Mutating a nanobody against ClpS

The target was the ATP-dependent Clp protease adapter protein ClpS from a Chloroflexota bacterium.

Target sequence: MVESDVRLEVNREEETSVETERELELVVGPATGDRGRVLLHNDDVTTMDFVVFVLRSVFELSGERAEDVMLAAHLRGIAYVATYPLEEAKYRVGQAHALARAEGFPLTLTIEPED

Starting nanobody, numbered sequentially rather than by an antibody scheme: QVQLVESGGGLVQPGGSLRLSCAASGSISNVYISGWYRQAPGKQRELVAHITRRGSTDYADSVKGRFTISRDNAKNTVYLQMNSLKPEDTAVYYCNEHRRRDGDDRINFGSLEESWGQGTQVTVSS

Predicted complex (target, then binder):
Amino acid sequence: MVESDVRLEVNREEETSVETERELELVVGPATGDRGRVLLHNDDVTTMDFVVFVLRSVFELSGERAEDVMLAAHLRGIAYVATYPLEEAKYRVGQAHALARAEGFPLTLTIEPED
Amino acid sequence: QVQLVESGGGLVQPGGSLRLSCAASGSISNVYISGWYRQAPGKQRELVAHITRRGSTDYADSVKGRFTISRDNAKNTVYLQMNSLKPEDTAVYYCNEHRRRDGDDRINFGSLEESWGQGTQVTVSS
Repeated sequence: MVESDVRLEVNREEETSVETERELELVVGPATGDRGRVLLHNDDVTTMDFVVFVLRSVFELSGERAEDVMLAAHLRGIAYVATYPLEEAKYRVGQAHALARAEGFPLTLTIEPED
Repeated sequence: QVQLVESGGGLVQPGGSLRLSCAASGSISNVYISGWYRQAPGKQRELVAHITRRGSTDYADSVKGRFTISRDNAKNTVYLQMNSLKPEDTAVYYCNEHRRRDGDDRINFGSLEESWGQGTQVTVSS
């Protein structure tokens, strides 16, 4: 049932509901505003080892979490990676793309607003 | 070609339990994901549960707390323990696997091969 490529709901919904109900800190500034959710897209060229490498090195996921995210992208076409302040998300996605293109892989990550 | 054979379906009263089994051929070391899906008459096939080779599990909201997926690597078999069954659980249950080909040292993450079983009927009715 991998071809049923519905929006990944596991990490996004779970993370949004859990994180937004946690303790509030008194933080004022632009860092509390715009955040980006990084999403990994499936493809059939990038190797599994390279995907795990990028998720670990660029997005700092554990090896176990990186494999889970990669397999979620395989199953659903797209998977949630992590959330960062928007400019940091752009920087990390840019690093991931640069590494991928240096190896000739079409690996693609996107950013969507956290709502 | 990998074959998946489901068993354990049947007729059960509401509140009852069933244990589905999915016996697989082929090497267990090639399996990355095992899962159970179901399809009720007139509805789309939906995910019930899946388990990765490292043991991470995920469940549809409708079955959380009632169903448990597990895997016995020695027997190359995946189980779905279904407790507190409801009429809404009536469906054909299918197992599937996502695997790499034998002897393939480098695999692309979009290229895992998907295999499906034939399905087993579960009917929850008084």

All structures and outcomes described here were computed, not measured, and remain unverified predictions.

The first mutant was R106T+N108I, in the nanobody's CDR3. R106 had only grazed target T47 and F105, while N108 lay against target D44 and V45 and hydrogen-bonded to the D44 backbone. The pair ranked higher than the start and became the current lead. I108 gave up the hydrogen bond but reached along the target loop from D44 to T47, which T106 brushed. Elsewhere, nanobody R54 stopped packing against target E67, and nanobody F109 against target L40. Broader coverage of the loop may have helped, but neither mutation could be credited alone.

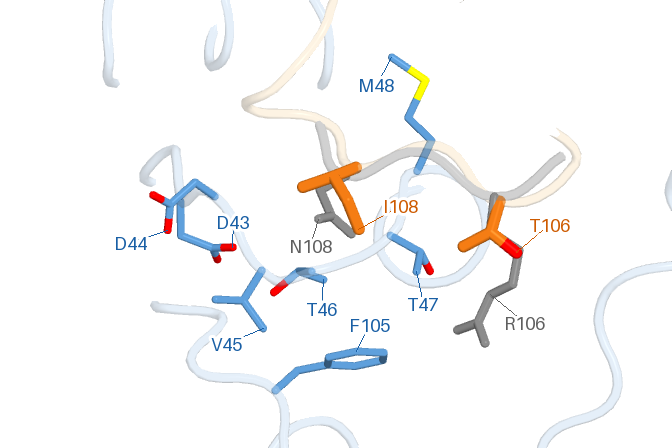
R106T+N108I is shown beside target D43 to M48 and F105, with old side chains in gray, new ones in orange and target residues in blue. Each close-up shows one of several predicted models, with close polar atoms joined by dashes; the text counts only contacts that most of the models share.

Y32F removed the hydroxyl from a CDR1 tyrosine that rested on target M48 and L71. It was predicted to boost binding and was carried forward. The phenylalanine kept the same partners, so the likely explanation was that a less polar ring better suited these hydrophobic side chains.

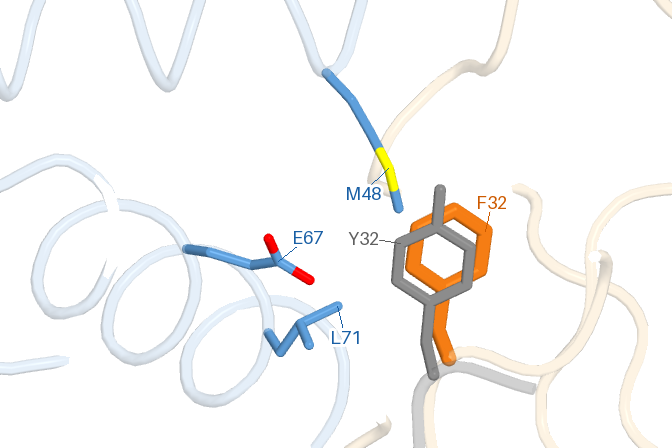
Y32F is shown with target M48, E67 and L71.

R54Q+I108Y changed two loops at once. In CDR2, R54 lay against target E64 and E67 and formed a salt bridge with the latter, while I108 covered target D44 to T47. This mutant ranked lower than the current lead and was set aside. Q54 kept the packing but exchanged the salt bridge for a hydrogen bond, Y108 touched only target V45 and T47, and nanobody T52 gained a hydrogen bond to target D68. Either the lost charge pair or an awkward fit of the bulky tyrosine could have been responsible.

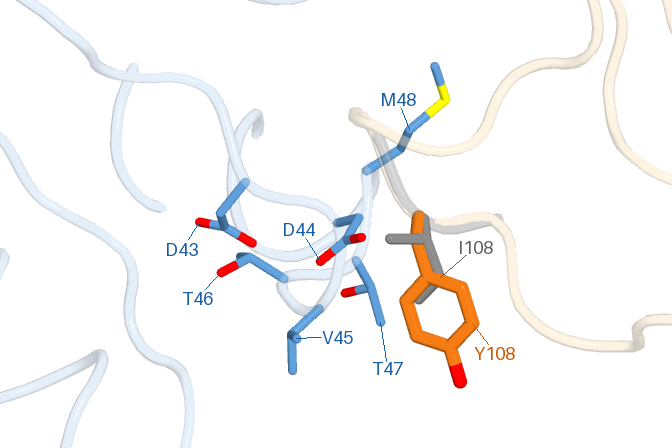
I108Y is shown with target D43 to M48.

I108V shortened the same isoleucine, still lying along target D44 to T47, by one carbon. It was predicted to diminish binding sharply, and isoleucine stayed. Valine held on to target D44 and V45 but no longer reached T46 or T47. That modest difference did not readily explain so large a drop.

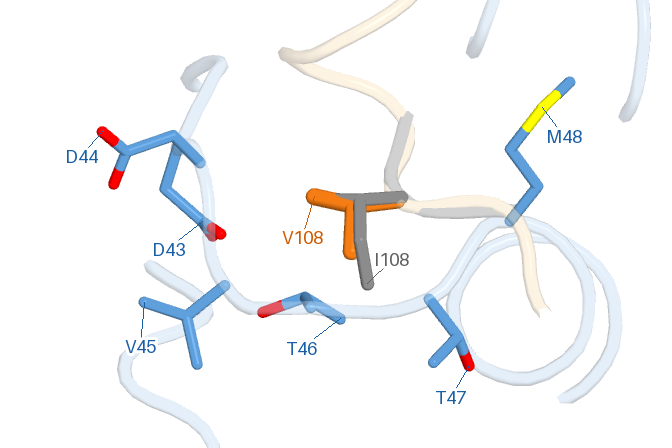
I108V is shown against target D43 to M48.

Next door, I107L altered a residue that both leaned on target M48 and shared a main-chain hydrogen bond with it. The mutant ranked lower and was not kept. Leucine preserved both interactions, although nanobody T106 lost contact with target T47. Moving the side-chain branch may have subtly shifted this stretch of CDR3.

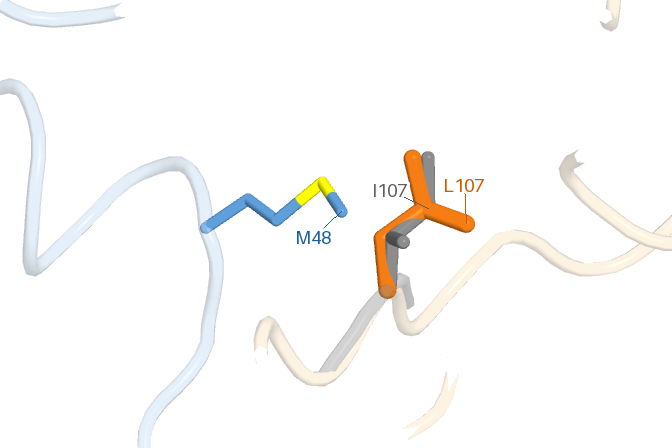
I107L is shown with target M48.

I108K+S111G replaced the isoleucine on target D44 to T47 together with a serine that just skimmed target D44 and H74. The combination was predicted to be damaging, and the current lead stood. K108 contacted only target D44 and V45, and G111 had no stable partner, though nanobody F109 picked up target L40 and H41. The lysine formed no salt bridge with the nearby aspartate, and the glycine may have loosened the loop, but their effects could not be separated.

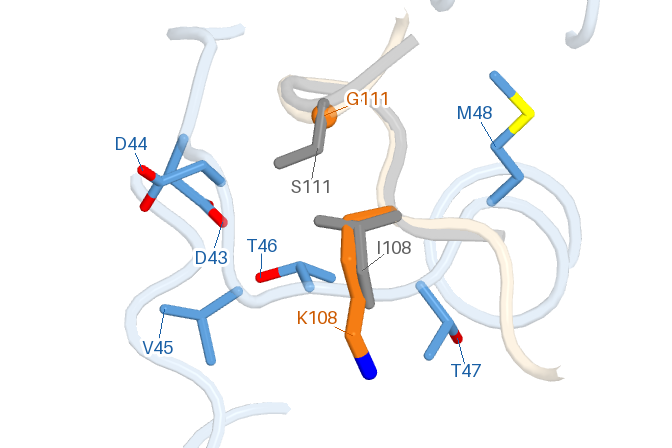
I108K+S111G is shown with target D43 to M48.

F109Q put an amide in place of a CDR3 ring surrounded by target N42, D43, T46, M48, V51, M70 and L107. The main chain of F109 also hydrogen-bonded to target T46 and H74. The mutant ranked far lower and was dropped. Glutamine retained those bonds and added one to the target H41 backbone, but packed only against N42 and V51, while nanobody I108 lost target T46. A new hydrogen bond apparently could not make up for leaving a largely hydrophobic pocket underfilled.

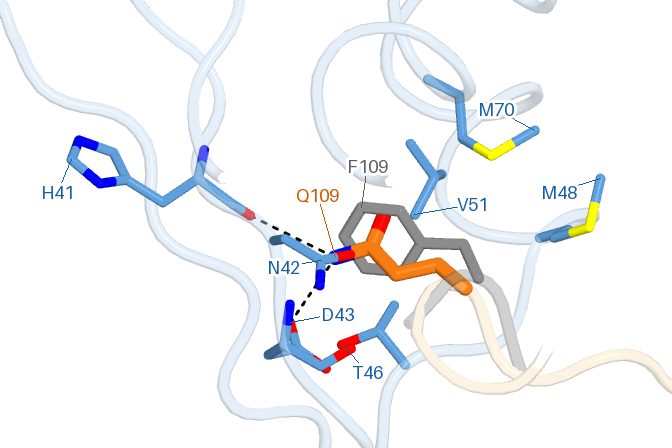
F109Q is shown among target H41, N42, D43, T46, M48, V51 and M70.

I108A cut the side chain spanning target D44 to T47 back to a methyl group. It was predicted to be advantageous and joined the current lead. Alanine touched only target D44 and V45, and nanobody T106 lost target T47, but the neighboring F109 gained target L40 and H41. A small residue may have let that ring settle more fully into its pocket. This was at best a partial explanation, since I108K+S111G had gained the same contacts. Valine had also touched the same residues as alanine, so neither size nor loop coverage alone accounted for the results here.

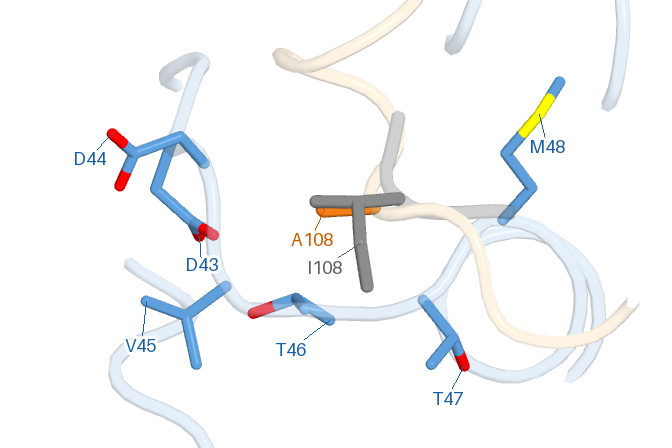
I108A is shown beside target D43 to M48.

R53G removed a CDR2 side chain that formed a salt bridge with target E67. Predicted binding diminished greatly, so the arginine was retained. Glycine made no lasting contact with the target. Losing a charge pair on this acidic helix was the probable cause, perhaps compounded by a more flexible backbone.

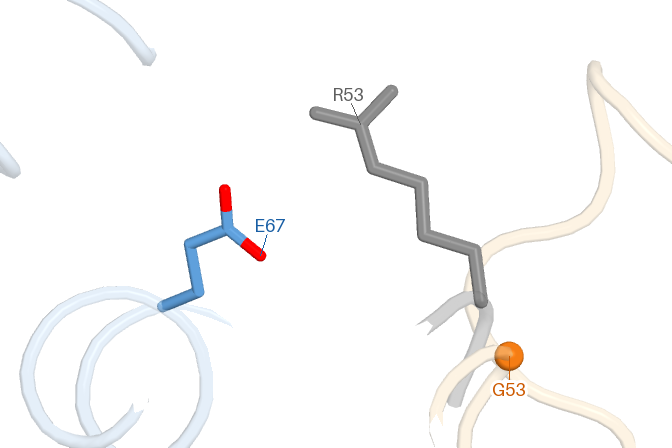
R53G is shown with target E67.

In R54N+D105E, the outgoing arginine by now only rested against target E64, and the CDR3 aspartate lightly touched target D49. The mutant ranked higher, and both mutations were adopted. N54 packed against target E64 and D68 and hydrogen-bonded to E67 and D68, while nanobody T52 gained packing and a hydrogen bond with D68. E105 sat near the like charge of target D49, which would ordinarily be unfavorable. The CDR2 network therefore seemed the likelier source of the gain, although neither mutation was tested alone.

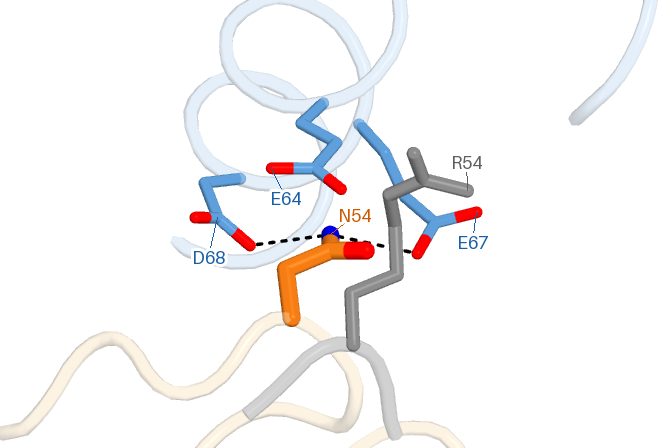
R54N is shown with target E64, E67 and D68.

D58N+G110R changed a CDR2 aspartate salt-bridged to target R76 and a CDR3 glycine whose main chain hydrogen-bonded to target N42 and D43. It was predicted to diminish binding and was not carried forward. N58 had no persistent target contact. R110 kept the main-chain bonds, added one to target H74 and lay across N42, D43 and D44. The broken salt bridge may have outweighed those additions, or the arginine may have strained a turn suited to glycine.

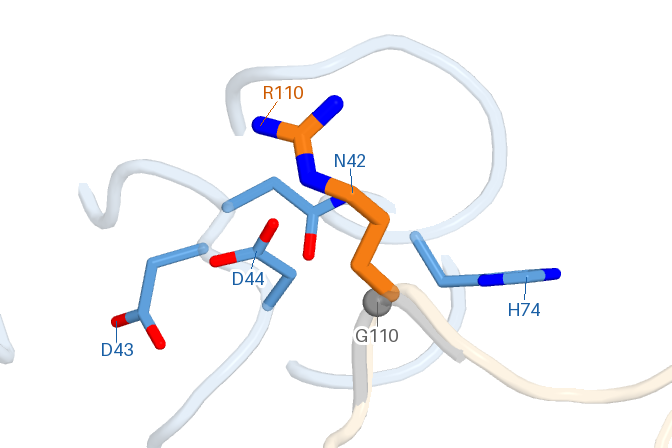
G110R is shown with target N42, D43, D44 and H74.

F109L+S111T replaced the ring in the target pocket, whose walls now included L40 and H41, and the serine at the edge of target D44 and H74. It ranked far below the current lead. Leucine maintained the main-chain bonds but packed only against target N42, M70 and H74. T111 grazed target D44, and nanobody T106 regained target T47. Taken with F109Q, this suggested that the pocket needed the ring's size and shape as well as its hydrophobicity, though the threonine may have contributed.

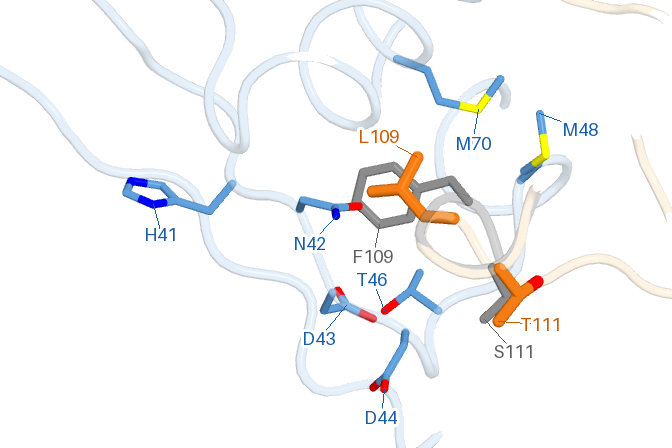
F109L+S111T is shown with target H41 to D44, T46, M48 and M70.

G110A+L112I altered the glycine bonded to target N42 and D43 and a leucine seated on target M48 and H74. The pair was predicted to be severely damaging and was discarded. Both positions kept their partners, and A110 added target D44. Nanobody N54 gained a hydrogen bond to the target E64 backbone and nanobody F109 reached target A73, but nanobody H98 no longer packed against target H74. These shifts did not clearly explain the size of the penalty; an extra methyl or a beta-branched side chain may have distorted the loop.

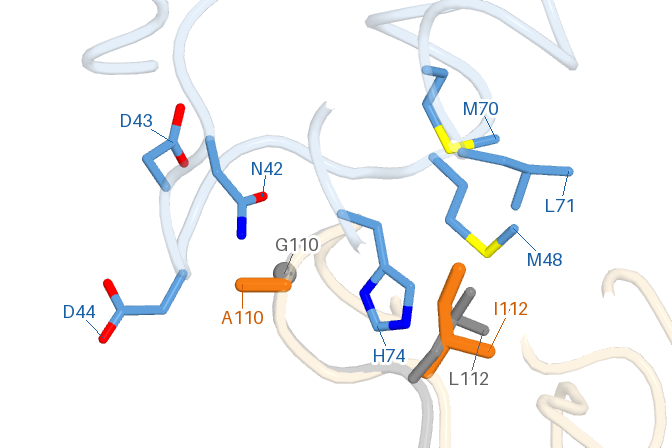
G110A+L112I is shown with target N42 to D44, M48, M70, L71 and H74.

D58E lengthened the acidic side chain paired with target R76. It was predicted to be tolerated, ranking about level with the current lead, which kept its aspartate. Glutamate preserved the salt bridge, suggesting that charge mattered more than exact reach.

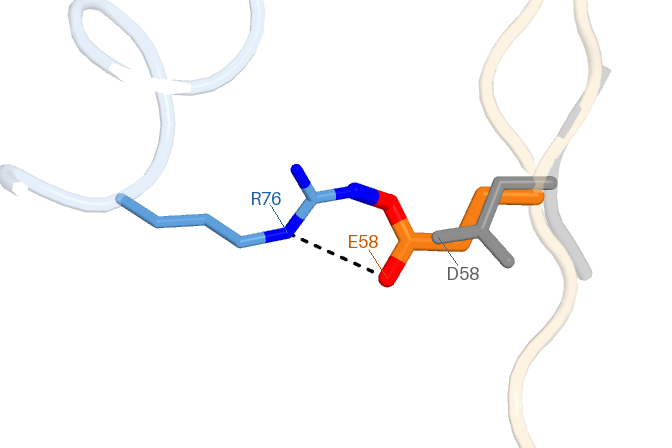
D58E is shown with target R76.

S56A took the hydroxyl from a CDR2 serine that by this stage made only glancing contact with target D68. The ranking was essentially unchanged, and serine remained. Alanine rested against D68, so the hydroxyl appeared dispensable, perhaps because nanobody T52 and N54 already hydrogen-bonded to that aspartate.

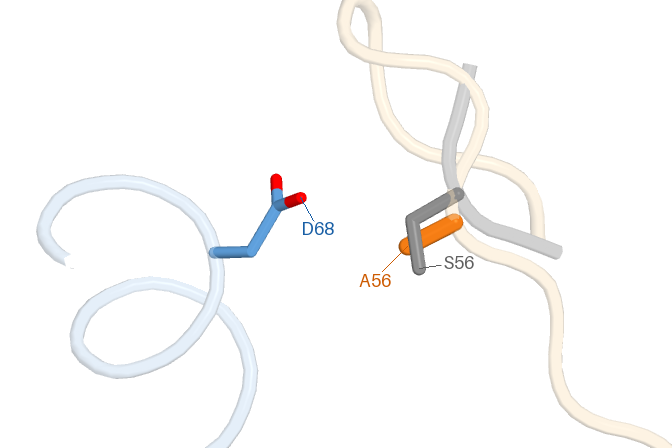
S56A is shown with target D68.

S111N+L112E changed the serine skimming target D44 and H74 and the leucine lying on target M48 and H74. The mutant ranked much lower and was rejected. It could not be placed reliably on the target, so there were no new contacts to interpret. Putting a carboxylate into a hydrophobic contact on an already acidic surface was a plausible cause, although the asparagine could not be excluded.

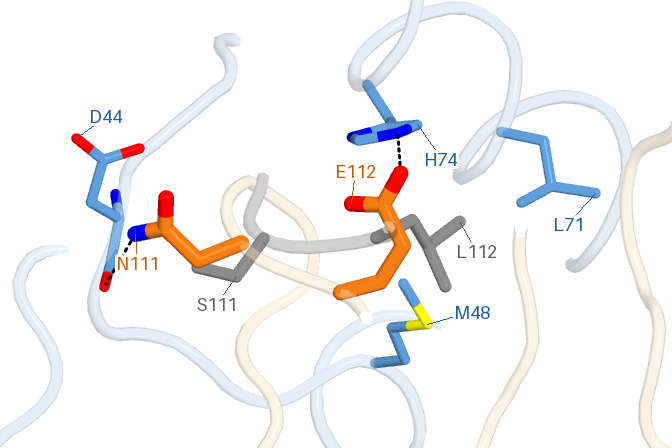
S111N+L112E is shown with target D44, M48, L71 and H74.

The best design overall carried Y32F+R54N+D105E+R106T+N108A. It ranked far higher than the start, and its interface was predicted with confidence.

Final sequence: QVQLVESGGGLVQPGGSLRLSCAASGSISNVFISGWYRQAPGKQRELVAHITRNGSTDYADSVKGRFTISRDNAKNTVYLQMNSLKPEDTAVYYCNEHRRRDGDETIAFGSLEESWGQGTQVTVSS

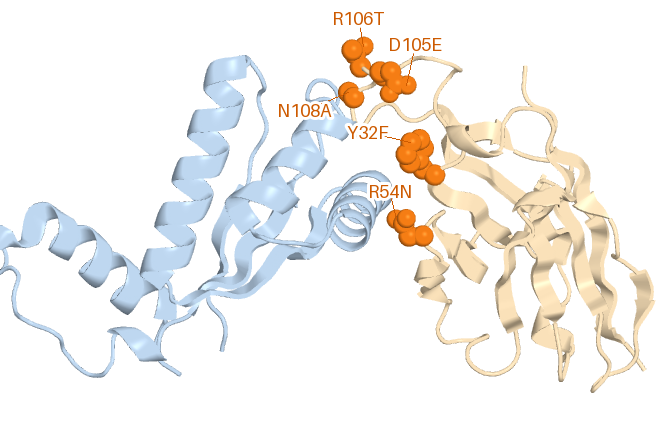
The final complex is shown with the target in pale blue, the nanobody in pale orange and the side chains that differ from the start as orange spheres.

Against this target, the predictions favored a CDR3 anchored by F109, its aromatic ring filling the pocket lined by target L40, M48, V51, M70 and L107. Main-chain hydrogen bonds from nanobody residues 107, 109 and 110 held the loop against target N42, D43, T46, M48 and H74. The preferred residues around that anchor were isoleucine at 107, alanine at 108, glycine at 110 and leucine at 112, the last two judged only from double mutants. Nearby, the hydrophobic patch of target M48, L71 and L75 suited the nonpolar F32 and I33 of the nanobody.

In CDR2, the predictions favored polar complementarity: arginine at 53 facing target E67, neutral hydrogen-bonding side chains at 52 and 54 facing target D68, and either acidic residue at 58 facing target R76. They argued against a smaller or polar residue at 109, loss of R53 and, less certainly, a negative charge at 112. Even conservative swaps beside the anchor, such as I107L and I108V, were predicted to cost binding.